Shaping a nanobody against a putative adenylate cyclase

The surface this nanobody covers, on a putative adenylate cyclase from Teredinibacter turnerae, is a set of strands rich in charged side chains, bordered by loops and a short stretch of helix. The starting binder meets it mostly through CDR3, with some help from CDR1, CDR2 and the framework.

Target sequence: MSEEIERKFLLNELPADIATWPQPAAILQGYLQKDQHKDLRIRKKGNKYTLTAKHGTGLVREENEQEIDKTLFDILWPFTAEARIEKLRYTRVIDEGEMVIDKYLGDLSGLLLMEVEFNDEQLARTYSPPLNFAKEVTDDPRYRNAALAAHGTPAI

Starting nanobody: QVQLVESGGGLVQAGDSLRLSCAASGRTDEIKDVAWFRQAPGKEREFVAAIGWRSGSTYYADSVRGRFTISKDNAKNTVNLRMNSLKSEDTAIYYCAADTDKDDDGFYYEVDYNYWGQGTQVTVSS

Residues are numbered sequentially along each chain, not by an antibody scheme. All structures and binding changes here come from computer prediction, with nothing measured in the lab. Each round mutates the reference, meaning the best design so far, and is judged against it.

Round 1. The R54Y variant is predicted to bind about as tightly as the reference. In CDR2, Arg54 hydrogen bonds to the backbone of the target's Glu4 and rests against Ile5. Tyrosine keeps the Ile5 contact but loses the hydrogen bond, while the binder's Lys102 gains a salt bridge to Glu4. The loss and gain may cancel, and the starting design remains the reference.

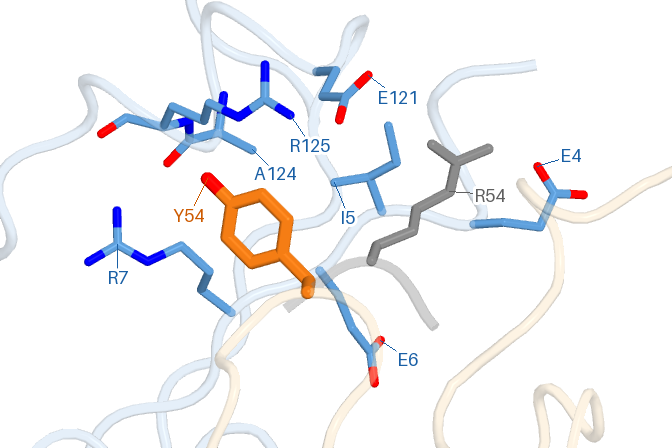
R54Y near the target's Glu4 and Ile5, with the old side chain in gray, the new one in orange and target residues in blue. Only one of the repeated predictions is pictured each time, with dashes for its possible hydrogen bonds; a bond that most other predictions lack is treated as absent in the text.

Round 2. Predicted affinity following Y109T comes out lower. Tyr109, in CDR3, lies against the target's Lys34, Asp35 and Gln36, and with threonine the model cannot place the binder confidently. A broad ring can cover several neighboring residues at once, and a short, branched side chain probably lacks the reach. Tyr109 stays.

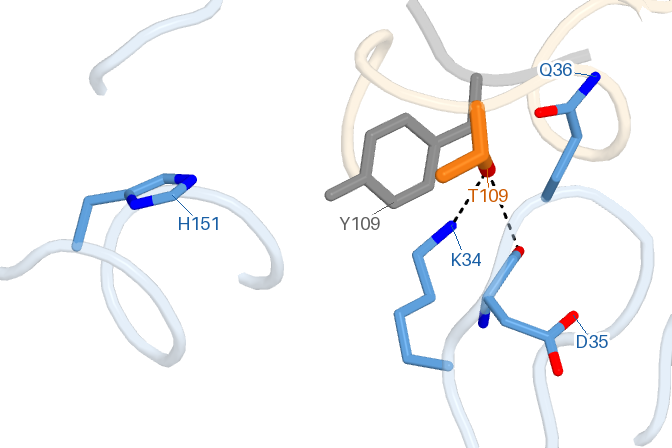
Y109T beside the target's Lys34, Asp35 and Gln36.

Round 3. Y113D is predicted to be unfavorable for binding. Tyr113 of CDR3 only grazes the target's Arg61, so the contacts do little to explain this. Aspartate might seem a natural partner for arginine, yet the variant has no reliable pose and is dropped. Perhaps the ring supports the loop's own shape.

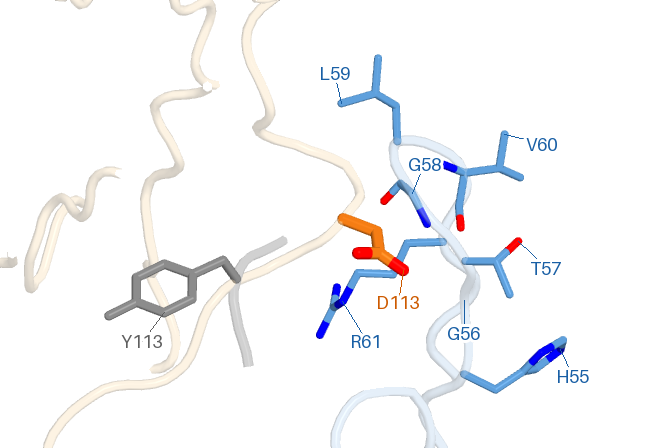
Y113D overlaid on the earlier pose, near the target's Leu59, Val60 and Arg61.

Round 4. Relative to the reference, Y108K seems to disfavor complex formation in the model. The CDR3 residue Tyr108 sits against the target's Pro141, and the lysine variant finds no convincing placement. Proline offers a nonpolar surface with nothing to balance a charge, which may make lysine a poor partner. Tyrosine is retained.

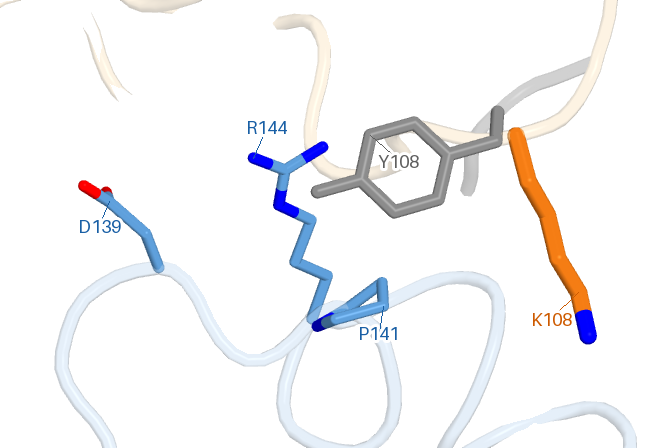
Y108K overlaid on the earlier pose, with the target's Asp139, Pro141 and Arg144.

Round 5. With S55Y + F107V + Y109E in place, the binder is predicted to underperform the reference. Ser55 in CDR2 brushes the target's Thr138 and Asp139, while Phe107 in CDR3 leans on Ala147 and His151. The new pose is uncertain and the set is discarded. Blame cannot be assigned, though Y109E again removes the binder's ring and puts an acid near the target's Asp35.

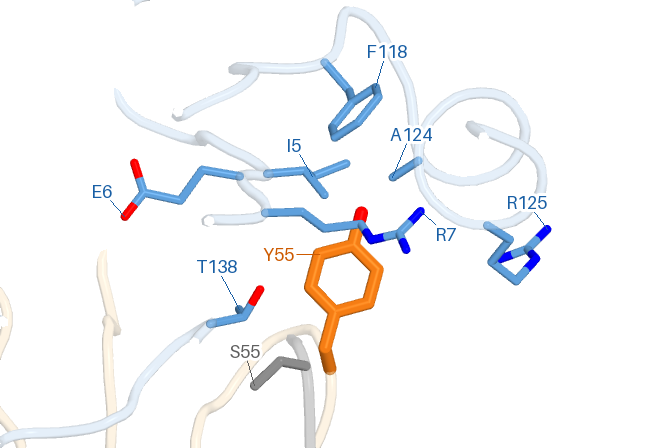
S55Y overlaid on the earlier pose, near the target's Ile5, Arg7 and Thr138.

Round 6. The Y109D variant is expected to bind less tightly than the reference. Where the binder's tyrosine covers the target's Lys34 to Gln36, aspartate yields no dependable pose and is not kept. Since neutral threonine also falls short, lost packing is a simpler explanation than charge alone.

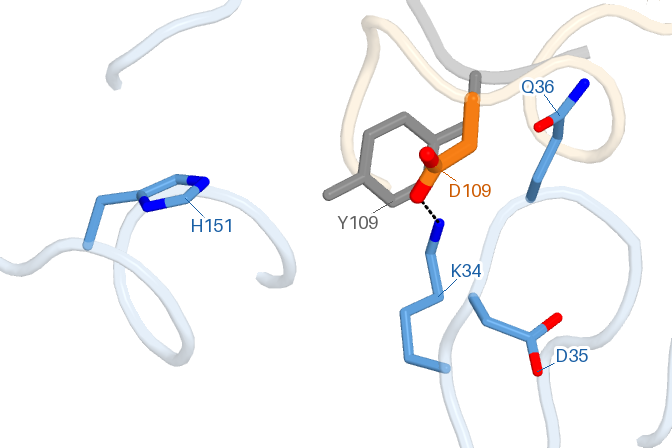
Y109D next to the target's Lys34, Asp35 and Gln36.

Round 7. Computed affinity following Y59I + D105F + Y109F is lower. Tyr59 in CDR2 contacts the target's Pro141. Asp105 in CDR3 forms a salt bridge with the target's Arg41 and hydrogen bonds to Gln29 and Asn145, none of which a phenylalanine side chain can do. That is a plausible cost, but with the pose unresolved, the milder Y109F cannot be judged separately. The reference holds.

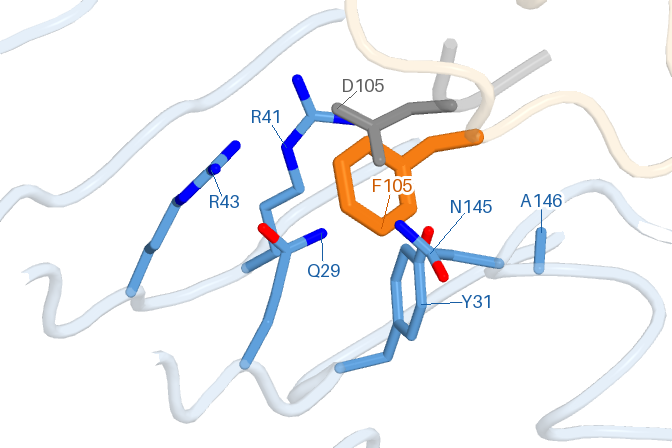
D105F among the target's Gln29, Tyr31, Arg41 and Asn145.

Round 8. E110V is predicted to be favorable for binding, and the variant becomes the reference. In CDR3, Glu110 hydrogen bonds to the target's His37 and the backbone of Gly58. Valine gives up those bonds, packs against His37 and Thr57, and adds a backbone-to-backbone hydrogen bond with Gln36. Its branched side chain favors an extended backbone, which may help that pairing. Elsewhere, the binder's Glu44 picks up a hydrogen bond to His37, and its Asp103 a salt bridge to Lys54.

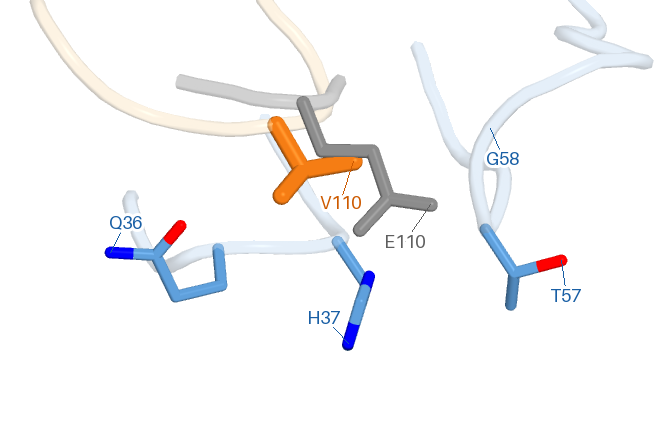
E110V beside the target's Gln36, His37, Thr57 and Gly58.

Round 9. Relative to the new reference, G52S + D104A + V110T appears to disfavor the modelled complex. Gly52 in CDR2 barely reaches the target's Asp139, and Asp104 in CDR3 pairs with Asn145 backbone to backbone. Threonine keeps the binder's branched shape at 110 but brings a hydroxyl to the contact with the target's His37. No trustworthy pose emerges to show which change matters, and none is kept.

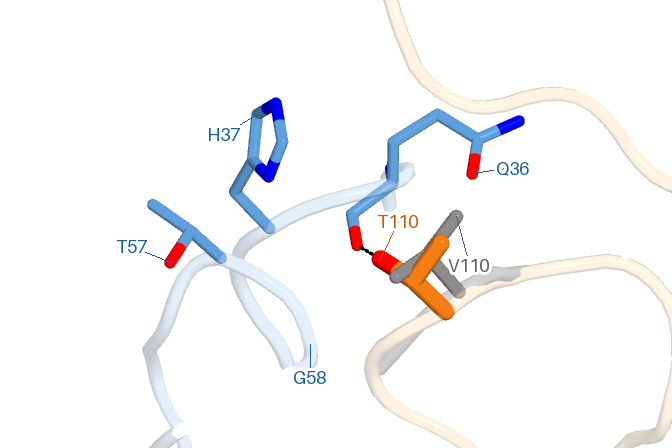
V110T with the target's Gln36, His37 and Thr57.

Round 10. Carrying R54K + G106D + V110E, the binder is predicted to fall far short of the reference. Arg54 now touches the target's Ile5 and Asp139, while Gly106 in CDR3 skims Pro141, Arg144, Ala146 and Ala147. The variant's placement is unclear, and it is set aside. V110E undoes the gain of round 8, and aspartate at 106 may crowd a turn that suits glycine.

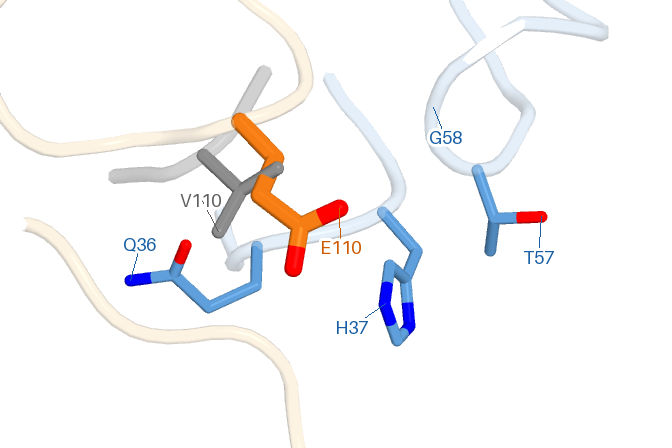
V110E near the target's Gln36, His37 and Gly58.

Round 11. The R27G + D99K + D101S variant is predicted to bind less tightly than the reference. Arg27 in CDR1 has no lasting target contact. In CDR3, Asp99 forms a salt bridge with the target's Arg144, and Asp101 with Lys54 and Arg61. Reversing one charge and removing the other probably weakens the match to this basic surface, though there is no firm pose to confirm it. The set is dropped.

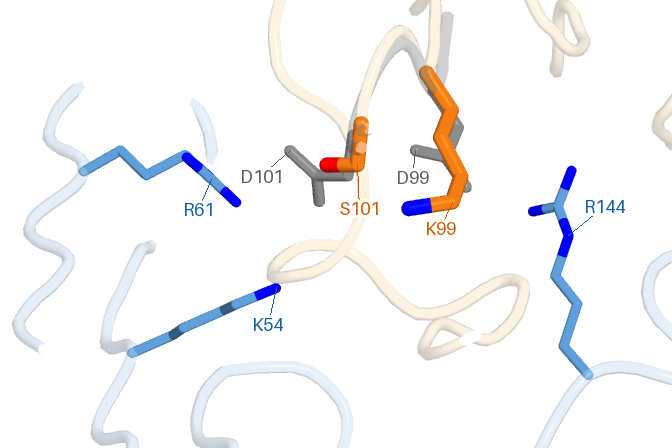
D101S and D99K with the target's Lys54, Arg61 and Arg144.

Round 12. Predicted affinity following S55T + F107I + Y108L is much higher, and all three mutations enter the reference. Ser55 hydrogen bonds to the backbone of the target's Thr138, whereas threonine bonds to Asp139 and packs against both. Ile107 keeps phenylalanine's contact with the target's Ala146 and Ala147 but exchanges His151 for Lys34, and Leu108 still rests on Pro141. The binder's Ser57 and Tyr59 also engage Asp139, while its Asp29 leaves the like-charged Glu3 and its Asp33 loses a salt bridge to Arg144. Smaller nonpolar side chains may let CDR2 settle closer, but the credit belongs to the set.

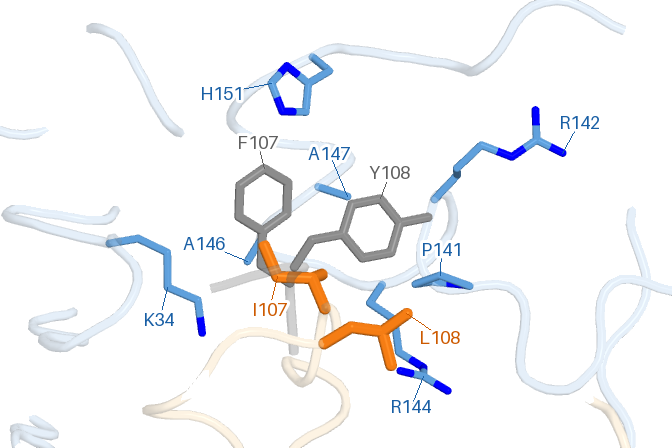
F107I and Y108L among the target's Lys34, Pro141, Ala146, Ala147 and His151.

Round 13. D101Q + D103E + G106Y is predicted to be strongly unfavorable. The binder's Asp101 bridges the target's Lys54 and Arg61, Asp103 bridges Arg41 and Lys54, and the Gly106 backbone hydrogen bonds to Arg144. These mutations neutralize one acid, lengthen the other and add a bulky ring to the loop. Any of them could explain why the model cannot settle on a pose, and none goes forward.

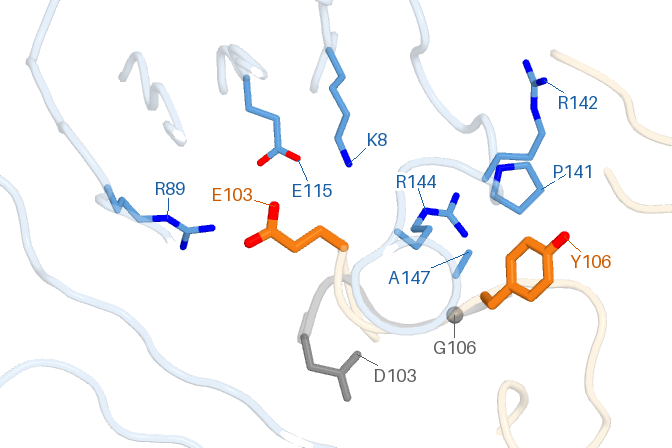
D103E and G106Y overlaid on the earlier pose, near the target's Lys8, Pro141 and Arg144.

Round 14. Compared with the reference, I107F + V111S + N114D seems to disfavor the predicted complex heavily. Val111 in CDR3 nestles among the target's Gln36, His37, Lys38, Asp39 and Lys54, with backbone hydrogen bonds to Gln36 and Arg61. Small, polar serine would likely fill that space poorly. However, the binder also regains a ring at 107 and puts an acid where Asn114 lies against the target's Arg61. The uncertain pose cannot separate these effects, and the variant is discarded.

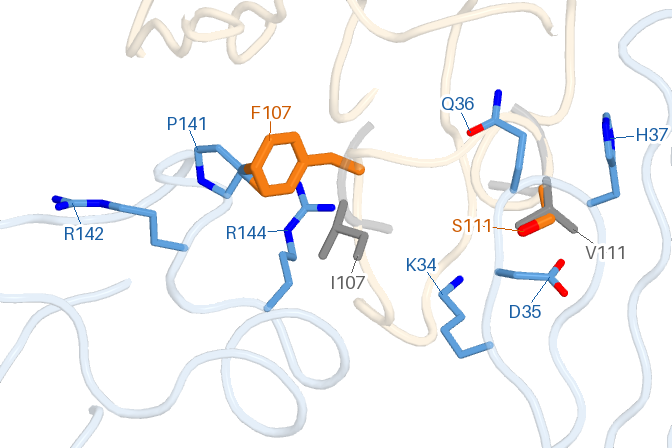
V111S and I107F with the target's Lys34, Gln36, His37 and Pro141.

Round 15. With S57N + G106Y + L108P, the binder is expected to underperform the reference by a wide margin. In the reference, its Ser57 touches the target's Asp139, Gly106 bonds to Arg144 and Leu108 meets Pro141. Replacing flexible glycine and adding rigid proline nearby could distort CDR3, and no credible pose results. Every variant lacking Gly106 fares much worse, though always alongside other mutations. The reference is unchanged.

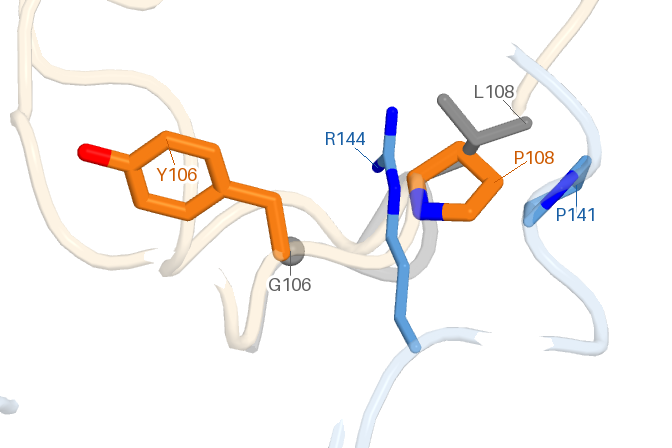
G106Y and L108P near the target's Pro141 and Arg144.

Round 16. The T55S + I107F + V110E variant is predicted to bind far less tightly than the reference. Ser55 still meets the target's Thr138 and Asp139, but Phe107 contacts Pro141 and Arg144 instead of Lys34, Ala146 and Ala147, and Glu110 packs against Thr57 instead of His37. The binder's Tyr59 loses its hold on Asp139 and Asp140, and a restored salt bridge from its Asp33 to Arg144 does not compensate. This discarded variant is simply the starting design with Y108L, so leucine alone apparently cannot sustain the gains.

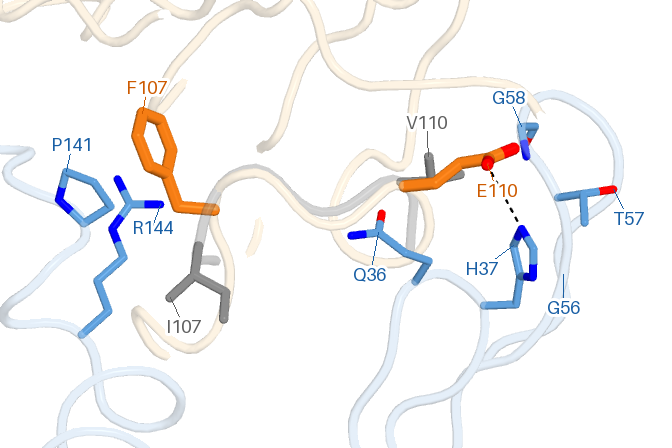
V110E and I107F with the target's His37, Thr57, Pro141 and Arg144.

Round 17. Modelled affinity following S57G + D99S + D104N turns out higher, and the set is kept. The binder's Asp104 forms a salt bridge with the target's Lys8 but sits near the like-charged Glu115. Asparagine hydrogen bonds to Lys8 and keeps the backbone pairing with Asn145, plausibly relieving repulsion at little cost. Gly57 swaps serine's packing on the target's Asp139 for a backbone hydrogen bond, and position 99 has no stable contact before or after. The binder's Asp33 regains Arg144, although near the like-charged Asp139, its Arg45 reaches Gly58, and its Tyr59 releases Asp139 and Asp140. No single mutation can claim the gain.

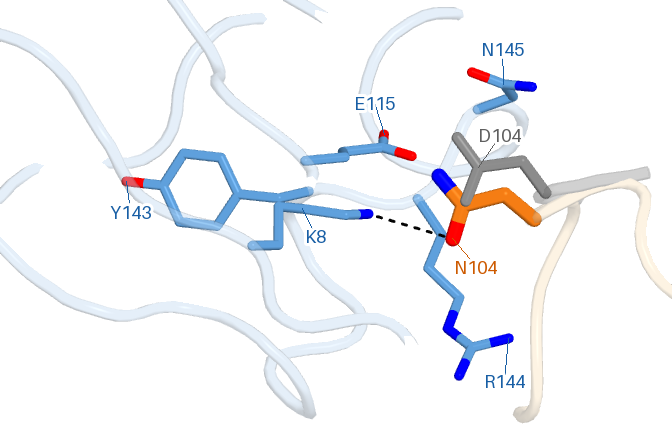
D104N among the target's Lys8, Glu115 and Asn145.

The best design overall is the round 17 variant, carrying S55T + S57G + D99S + D104N + F107I + Y108L + E110V. It has a confidently modelled interface and is predicted to bind much better than the start.

Final nanobody: QVQLVESGGGLVQAGDSLRLSCAASGRTDEIKDVAWFRQAPGKEREFVAAIGWRTGGTYYADSVRGRFTISKDNAKNTVNLRMNSLKSEDTAIYYCAASTDKDNDGILYVVDYNYWGQGTQVTVSS

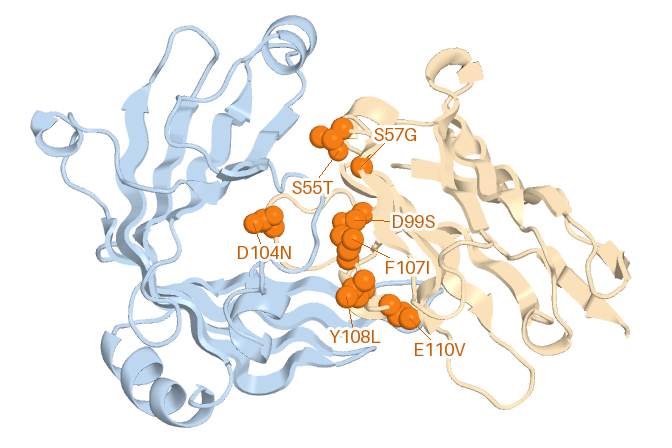
The whole final complex, with the target in pale blue, the binder in pale orange and side chains that differ from the start as orange spheres.

The predictions favor a binder whose CDR3 places its charges selectively. Aspartates at 101, 103, 105 and 112 meet the target's Lys34, Arg41, Lys54 and Arg61, while neutral asparagine suits 104, between the target's Lys8 and Glu115. Along the target's Lys34 to Asp39, they favor tyrosine at binder position 109 and valines at 110 and 111, the valines pairing with Gln36 through the backbone.

Near the target's Pro141 and Arg144, the preferred loop has glycine at 106 followed by medium-sized nonpolar residues, Ile107 and Leu108. In CDR2, Thr55 and Gly57 supply hydrogen bonds to the target's Asp139.

The changes to avoid, by these predictions, are a small polar or acidic residue at 109, lysine at 108, aspartate at 113 and a return to glutamate at 110. Replacing Gly106 or Val111, or disturbing the aspartates at 101, 103 and 105, also looks risky, though that evidence comes only from combined mutations.